# Edits to a minibinder against a LarC family nickel insertion protein

The target is a LarC family nickel insertion protein from Eubacteriales.

Target sequence: MKKLYINCQSGVSGDMMLGAMLNLGVPEEYLTENLSHLKLDEFQLAVKRKETGGVVATDVDVVLNQPSDLTTAPYSGNYRNYGQIKKIIAGSNLSNNAKALSRRIFDIKAKAEAKVHRVSEDEVQFHEAGAVDSIVDIVGIAICCDYLDAGEIIAKEVPTGFGTVQCACGELPVPAPAVRQILSDEQIPHYRSDIHQEVLTPTGASILAGLTDTFGWDEIREDILSRGYGTGKRDTGLAPLELILVEAKES

Starting binder sequence: MTKEEMRERIKEITREVAEIRRAIQKLIKSIDPDDEKVLELLEELDETYLEMRRFLNKLYNMLK

Co-folded model of the target and the binder:
């Protein structure tokens, strides 16, 4: 039985996790082929390897096929609400597991955002590139998890940074209100790290809450099969996200 | 029983719940996509075990 360990001490975002999954050994063509089942023609993946912190990590960007028009009001741009995202996932030819895990992660995020903004879950608006970044990150991670088929997923305690975060509504404190809501709703073990920036995004928190079976580990005693390293879009100076795939010893 | 002993037993239960959740996910993977009612029930069952994880984590955190 395979287990997946998540070393999230430097934080987590959607793109970091997706990059780490590819770096771990999930084939890029498997990911892109499965993502094509969404029938979204708005994006391409740009996958790059970067040396950081003494390792080669993977950086995944969602590149829009047409740039947003910045001359219009940015807060009235092209959005998808969660009701629309659910229809995209449900109508796709993705595997049953990829759909179910995608729905779980999105439900966690949408539930928290709905509470913060005092709207229904279906009305939660996703502002990032017509929600394409969120869709690709969450669905892509679900596809990768279905590929890996790990019997157990174990994460370290989740760090929160401090400082401020930029959003469509201006600056918000770290952790963002949605992150605090996710950690509370899902009862995720967490701690405040001494990191002066956003280390855990709402998407990152939702992914950890949706994927992880148990929180807390000290030492890996199993045989290590592979390691994967992922970086995000921001140059934080922090170590990459690390995934460790192991073979569990059955007795 | 000490708080530490209770926390260890909660960890054991959490692992057992995780095993059941993974077994349900394997069933979801194996079911014909056209069996929509069966898939819906399996997903509701999986969500029930996720709710158990939330309570187990809460109990663990309260016993620190």
């Amino acid at each position: 039985m395979k287990k997946l360990y998540i070393n999230c001490q430097s934080g987590v975002s959607g793109d970091m996790m997706l990059g780490a999954m590819l770096n771990l050994g999930v084939p890029e063509e498997y990911l892109t082929e499965n993502l094509s089942h969404l029938k979204l023609d708005e994006f391409q993946l740009a996958v790059k390897r970067k040396e950081t912190g003494g390792v080669v990590a993977t950086d995944v960007d969602v590149v829009l096929n047409q740039p947003s028009d910045l001359t219009t009001a940015p807060y009235s741009g092209n959005y998808r609400n969660y009701g629309q995202i659910k229809k995209i996932i449900a109508g796709s030819n993705l595997s049953n597991n990829a759909k179910a895990l995608s729905r779980r992660i999105f439900d966690i995020k949408a539930k928290a955002e709905a509470k913060v903004h005092r709207v229904s879950e279906d009305e939660v608006q996703f502002h990032e590139a017509g929600a394409v970044d969120s869709i690709v990150d969450i669905v892509g991670i679900a596809i990768c998890c279905d590929y890996l088929d790990a019997g157990e997923i174990i994460a370290k305690e989740v760090p929160t940074g401090f400082g401020t975060v930029q959003c469509a509504c201006g600056e918000l404190p770290v952790p963002a209100p949605a992150v605090r809501q996710i950690l509370s709703d899902e009862q995720i073990p967490h701690y405040r790290s001494d990191i002066h920036q956003e280390v855990l995004t709402p998407t990152g928190a939702s992914i950890l809450a949706g994927l992880t079976d148990t929180f807390g580990w000290d030492e890996i005693r199993e045989d290590i099969l592979s390691r994967g390293y992922g970086t995000g879009k921001r140059d934080t100076g922090l170590a990459p996200l690390e995934l460790i795939l192991v073979e569990a010893k059955e007795s | 029983m000490t708080k530490e002993e209770m926390r260890e037993r909660i960890k054991e239960i959490t692992r057992e719940v995780a095993e059941i959740r993974r077994a349900i996910q394997k069933l979801i993977k194996s079911i014909d996509p056209d069996d929509e009612k069966v898939l819906e029930l399996l997903e509701e069952l999986d969500e029930t075990y996720l709710e158990m994880r939330r309570f187990l984590n809460k109990l663990y955190n309260m016993l620190k």

All structures and outcomes described here are predictions from a structural model, plausible but unverified by experiment.

## P33S + R53F

Once P33S + R53F is in the sequence, affinity is predicted to be far lower, and the starting binder remains the reference for comparison. Binder P33 only grazes target N96, whereas R53 forms a salt bridge with target E186 and hydrogen bonds to the A209 and T212 backbone. A phenylalanine side chain can do neither, which may be why the mutant cannot be placed reliably.

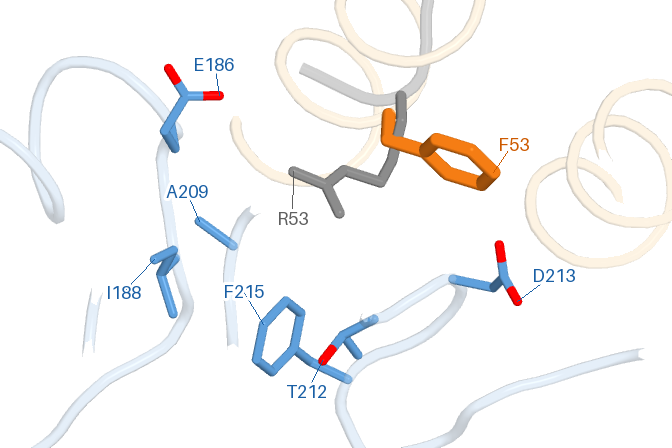
R53F near target E186, A209 and T212, with the old side chain gray, the new one orange and target residues blue. These views use one predicted model apiece and draw its polar contacts as dashes; the text counts only contacts that most of the models share.

## R54T + K58H

Introduced into the binder, R54T + K58H leaves predicted affinity about the same, and is not kept. T54 gives up the salt bridge to target E186 but touches E186 and Q187, while H58 preserves lysine's contact with target Q187. That bridge appears dispensable in this setting.

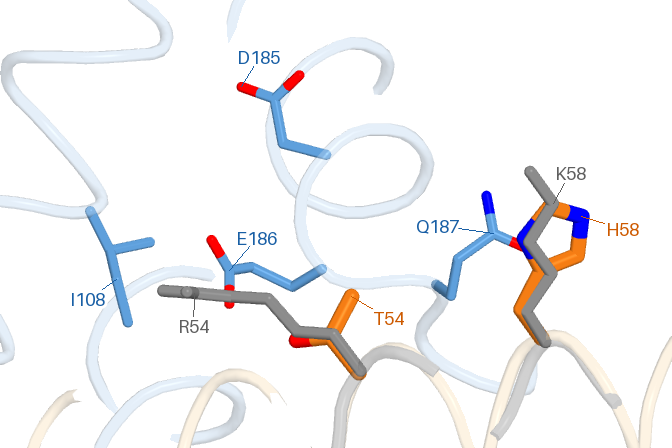
R54T and K58H beside target E186 and Q187.

## T14R + R54Q

Introducing T14R + R54Q sharply lowers modelled affinity, so the reference stands. The edits put a long cation where T14 meets target T214 and remove the charge that pairs with target E186. No dependable binding position emerges, leaving the cause unresolved.

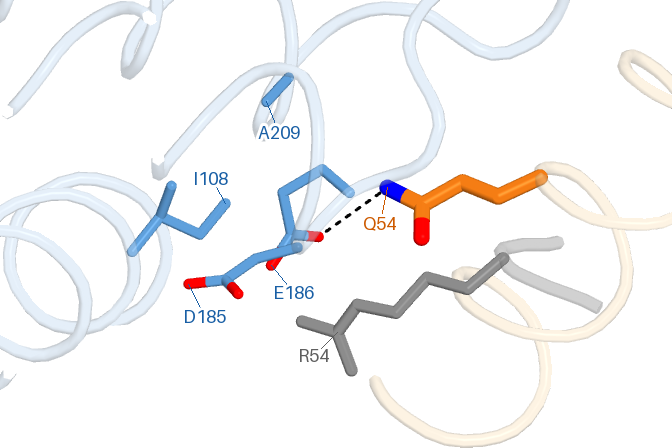
R54Q near target D185 and E186.

## R53M + N57D

R53M + N57D is predicted to be highly unfavorable for binding and is discarded. Methionine cannot reproduce arginine's polar bonds to target E186, A209 and T212. Aspartate replaces an amide bonded to the target Q187 backbone and brings negative charge near E186. Either change could explain the mutant's uncertain placement.

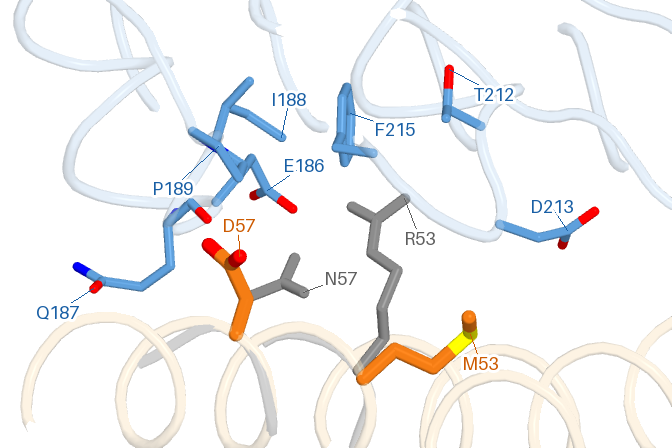
R53M and N57D laid onto the reference pose, with target E186, Q187 and T212.

## D46E + N57Q

The D46E + N57Q mutant is predicted to bind more strongly than the reference and replaces it. Each side chain grows by a methylene group. E46 retains the salt bridge to target R104 and now lies against it, while Q57 trades a backbone hydrogen bond to target Q187 for added contact with P189.

Elsewhere, binder E43 pairs with target R103, binder R53 bonds to the target E186 backbone, and binder K64 loses its bridge to target E157. Longer reach may help, but neither edit is tested alone.

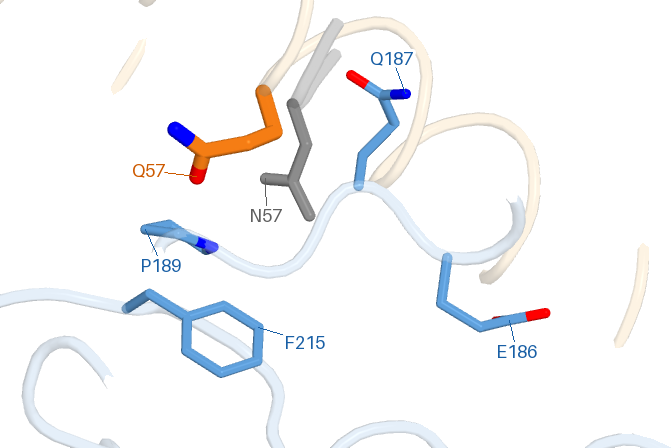
N57Q beside target Q187 and P189.

## E46V + L50M

With E46V + L50M in the sequence, expected affinity is essentially unchanged, as is the reference. M50 touches target R104 as leucine does, but V46 scarcely reaches it and cannot form the salt bridge. The binder also loses its bridge to target R103, perhaps offset by a new one from K29 to target D149.

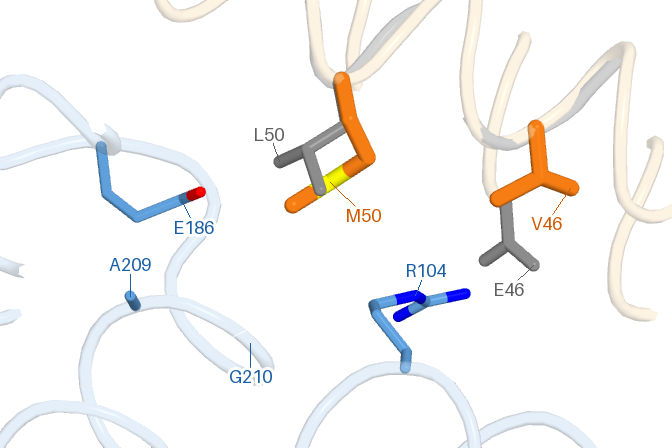
E46V and L50M near target R104 and E186.

## R22Q + R54M

R22Q + R54M gives a severely compromised predicted affinity and is dropped. Binder R22 reaches target G151, I153, L211 and D213, whereas Q22 engages only G151. M54 stays against target E186 but cannot pair with its charge. Both arginines go at once, so the loss cannot be assigned to either.

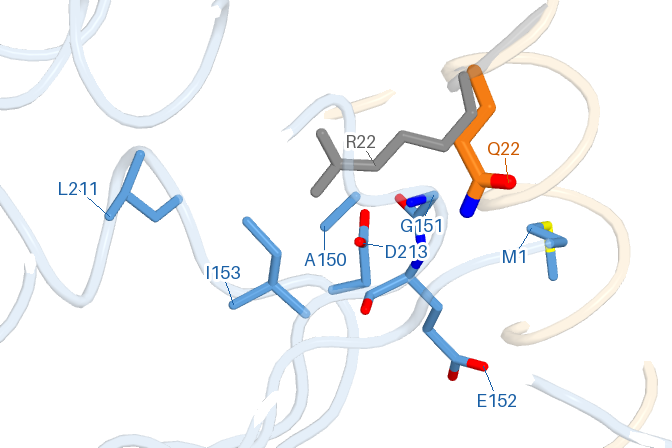
R22Q among target G151, I153, L211 and D213.

## Q25R + K29G

Introducing Q25R + K29G raises computed affinity, and this mutant becomes the reference. Where Q25 makes only glancing contacts, R25 forms a salt bridge with target D213 and a backbone hydrogen bond with N97. G29 gives up lysine's bridge to target D146. Binder R22 shifts from target I153, L211 and D213 toward M1, so R25 seems to take over the D213 pairing, although either edit may supply the gain.

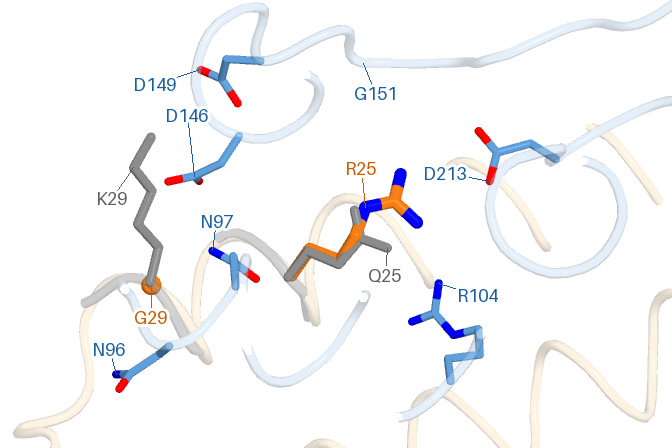
Q25R and K29G with target N97, D146 and D213.

## I31V + R54M

I31V + R54M is strongly unfavorable for modelled binding and is not retained. V31 preserves the backbone hydrogen bond with target N96. M54 loses the bridge to target E186 and contact with Q187, and binder R53 releases the E186 backbone. New contacts with target D149 and F215 evidently do not compensate, and the disturbance around position 54 is the likelier cause.

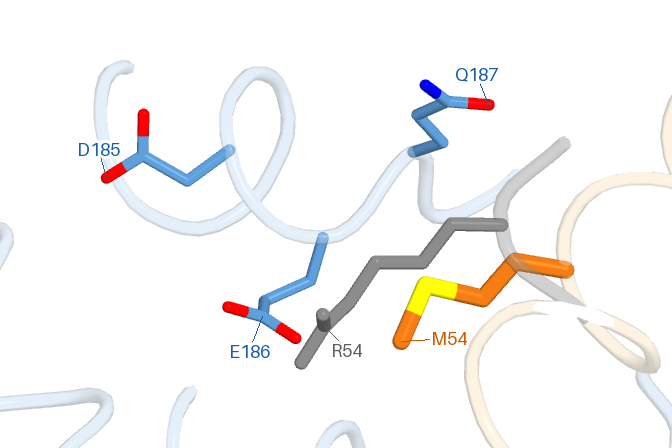
R54M beside target E186 and Q187.

## I28V + E46R

The I28V + E46R mutant is expected to bind far less strongly than the reference, which stays. The smaller V28 loses most of isoleucine's contact with target N96 and N97. R46 reaches target D213 and the G210 and T212 backbone, but sets a positive charge beside R104. The binder docks differently, so these new bonds do not simply add to the old interface.

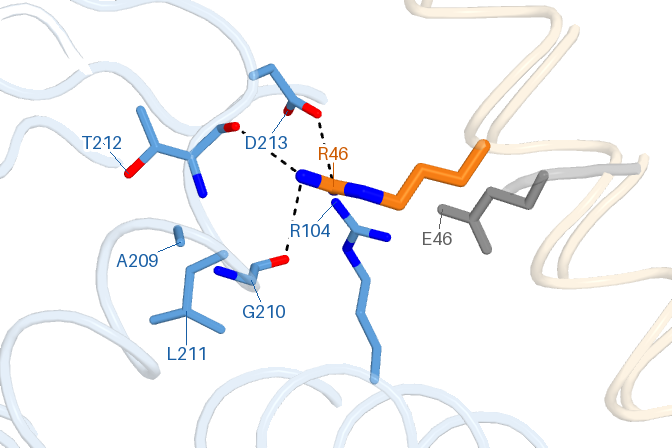
E46R among target R104, G210, T212 and D213.

## R22L + E47H

Once R22L + E47H is present, predicted affinity is lower, and the pair is set aside. L22 touches target M1 and G151 just as arginine does, while H47 loses a marginal contact with target R104. These small differences do not clearly explain the decline.

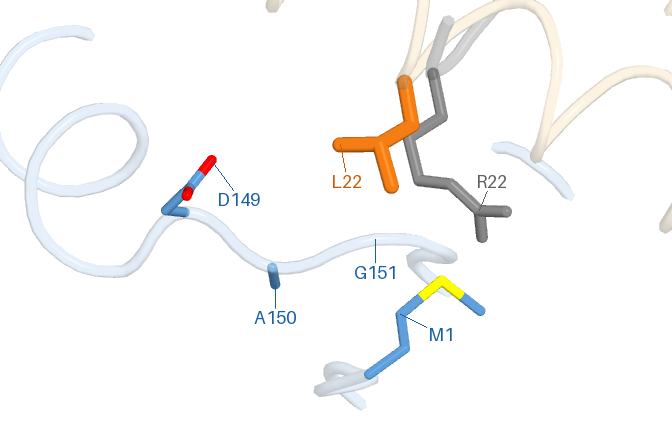
R22L near target M1 and G151.

## G29Q + D32Q

Introduced together, G29Q + D32Q greatly reduces computed affinity, so neither edit is kept. Q29 only brushes target D146, and Q32 has no lasting partner. Binder I28 loses contact with target N97, and binder R25 comes near the like-charged target R104, suggesting that the harm is indirect.

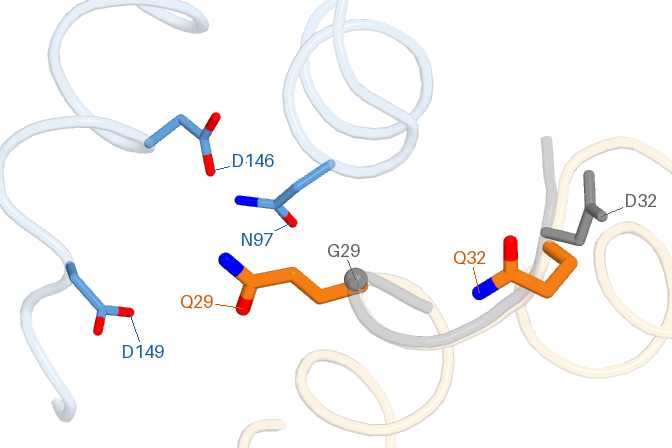
G29Q and D32Q with target N97 and D146.

## G29N + E46Q

Introducing G29N + E46Q lowers predicted affinity steeply, and the reference holds. N29 adds hydrogen bonds to target D146 and the N96 and N97 backbone, while Q46 loses the bridge to target R104 and binder Q57 leaves target Q187. Since the V46 mutant tolerates losing that bridge, N29 may be the costly edit despite its extra bonds.

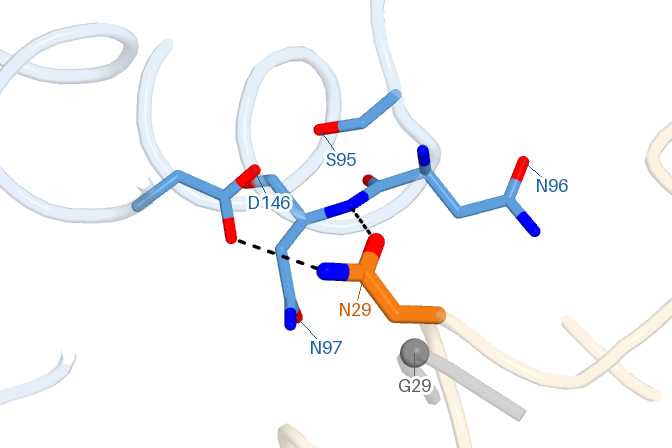
G29N beside target N96, N97 and D146.

## I28N + D32N

I28N + D32N is predicted to be very unfavorable for binding and is discarded. In the reference, I28 rests against target N96 and N97, while D32 hardly meets N96. The mutant has no well-defined position on the target, plausibly because a polar amide cannot replace isoleucine's nonpolar bulk.

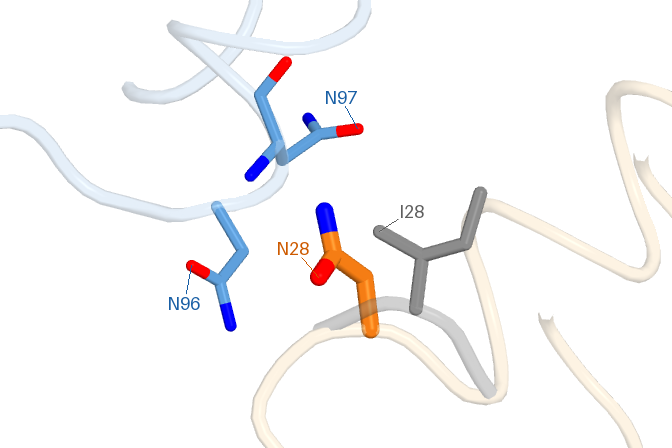
I28N beside target N96 and N97.

## K11F + R22Y

The K11F + R22Y mutant is modelled as binding more strongly and becomes the reference. K11 has no stable partner, but F11 lies against target T214. Y22 extends arginine's contact with target M1 and G151 to D149 and A150, and hydrogen bonds to D149. Binder R15 and K26 gain salt bridges to target E152 and D149, respectively, though R15 also nears the positive target K3. Both rings plausibly help by covering more surface, but their shares are unknown.

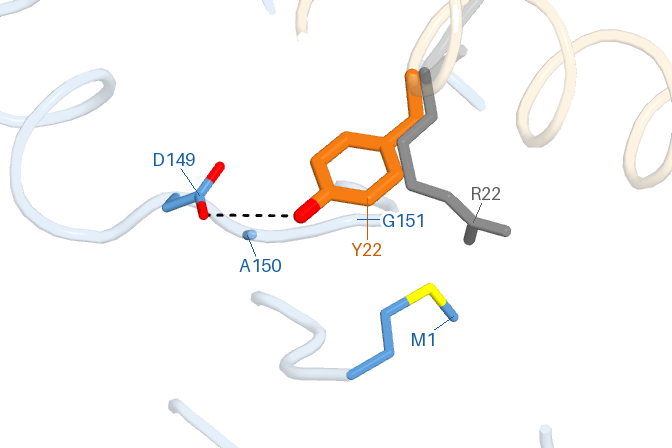
R22Y with target M1, D149, A150 and G151.

## R21K + G29D

With R21K + G29D in place, affinity is expected to fall, and the edits are not adopted. K21 keeps arginine's salt bridge to target D213 and its proximity to R104. D29 gains contact with target N97 but sits near the acidic D146, making charge repulsion a reasonable explanation.

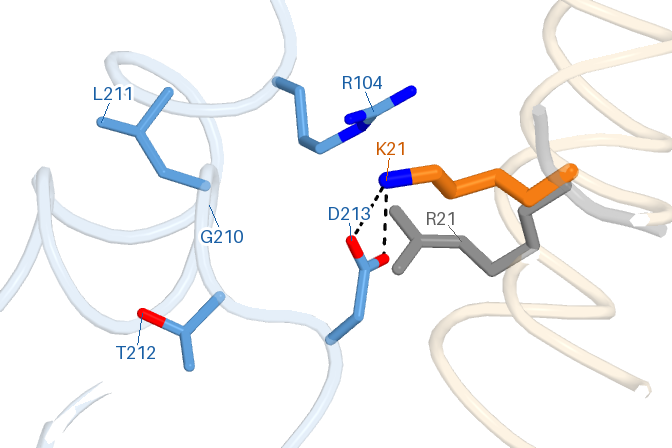
R21K near target R104 and D213.

## I31V + E46D

I31V + E46D gives a predicted affinity that is roughly conserved, and the reference is retained. V31 keeps the hydrogen bond with target N96, as befits a backbone interaction, and the shorter D46 still pairs with target R104. Either acid appears to suit this position.

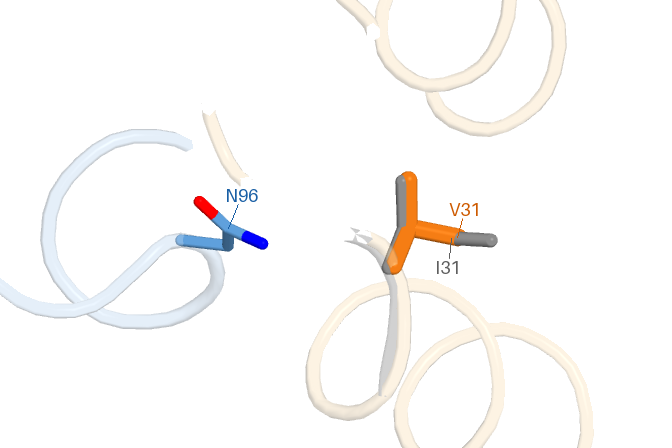
I31V beside target N96.

## I31V + L59I

Introducing I31V + L59I keeps computed affinity about level, so the reference is again unchanged. The backbone bond with target N96 persists, and neither residue at binder position 59 steadily touches the target. The repeated tolerance of V31 points to R54M as the harmful edit in I31V + R54M.

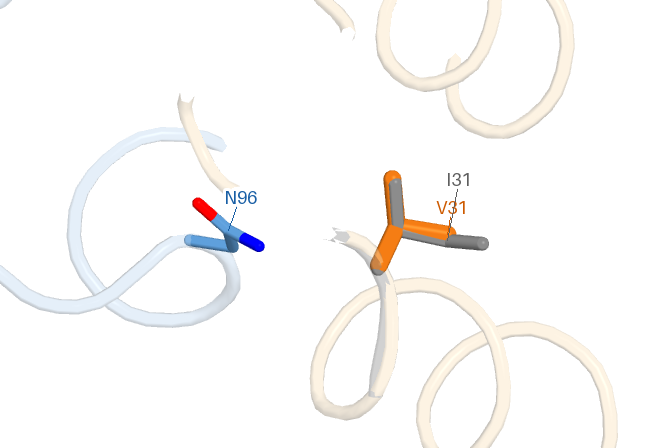
I31V with target N96.

## The final design

The best design is the K11F + R22Y mutant, which also carries D46E + N57Q and Q25R + K29G. It is predicted to bind far better than the starting binder, through a confidently modelled interface.

Final binder sequence: MTKEEMRERIFEITREVAEIRYAIRKLIGSIDPDDEKVLELLEELEETYLEMRRFLQKLYNMLK

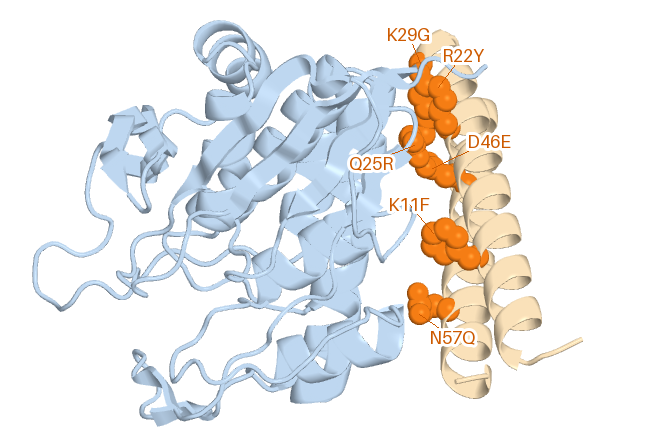
The whole final complex, with the target pale blue, the binder pale orange and side chains that differ from the start as orange spheres.

## What the predictions favor

On the binder's first helix, the predictions favor aromatic residues at 11 and 22, with phenylalanine against target T214 and tyrosine across target M1 and D149 to G151. Basic residues at binder positions 15, 21 and 26 complement target E152, D213 and D149. Arginine at 25 is favored together with glycine at 29. Binder I28 supplies nonpolar bulk against target N96 and N97, while position 31 bonds through its backbone and accepts isoleucine or valine.

On the second helix, acids at 43 and 46 face target R103 and R104, although valine at 46 is tolerated alongside methionine at 50. Long polar side chains, binder R53, R54 and Q57, cover target E186, Q187 and P189. Threonine at 54 is also accepted, together with histidine at 58.

The predictions disfavor mutants with hydrophobic replacements for R53, methionine or glutamine at 54, arginine at 46, leucine or glutamine at 22, valine or asparagine at 28, or an amide or acid at 29. Each of these edits comes with a partner, so their individual effects remain inferences.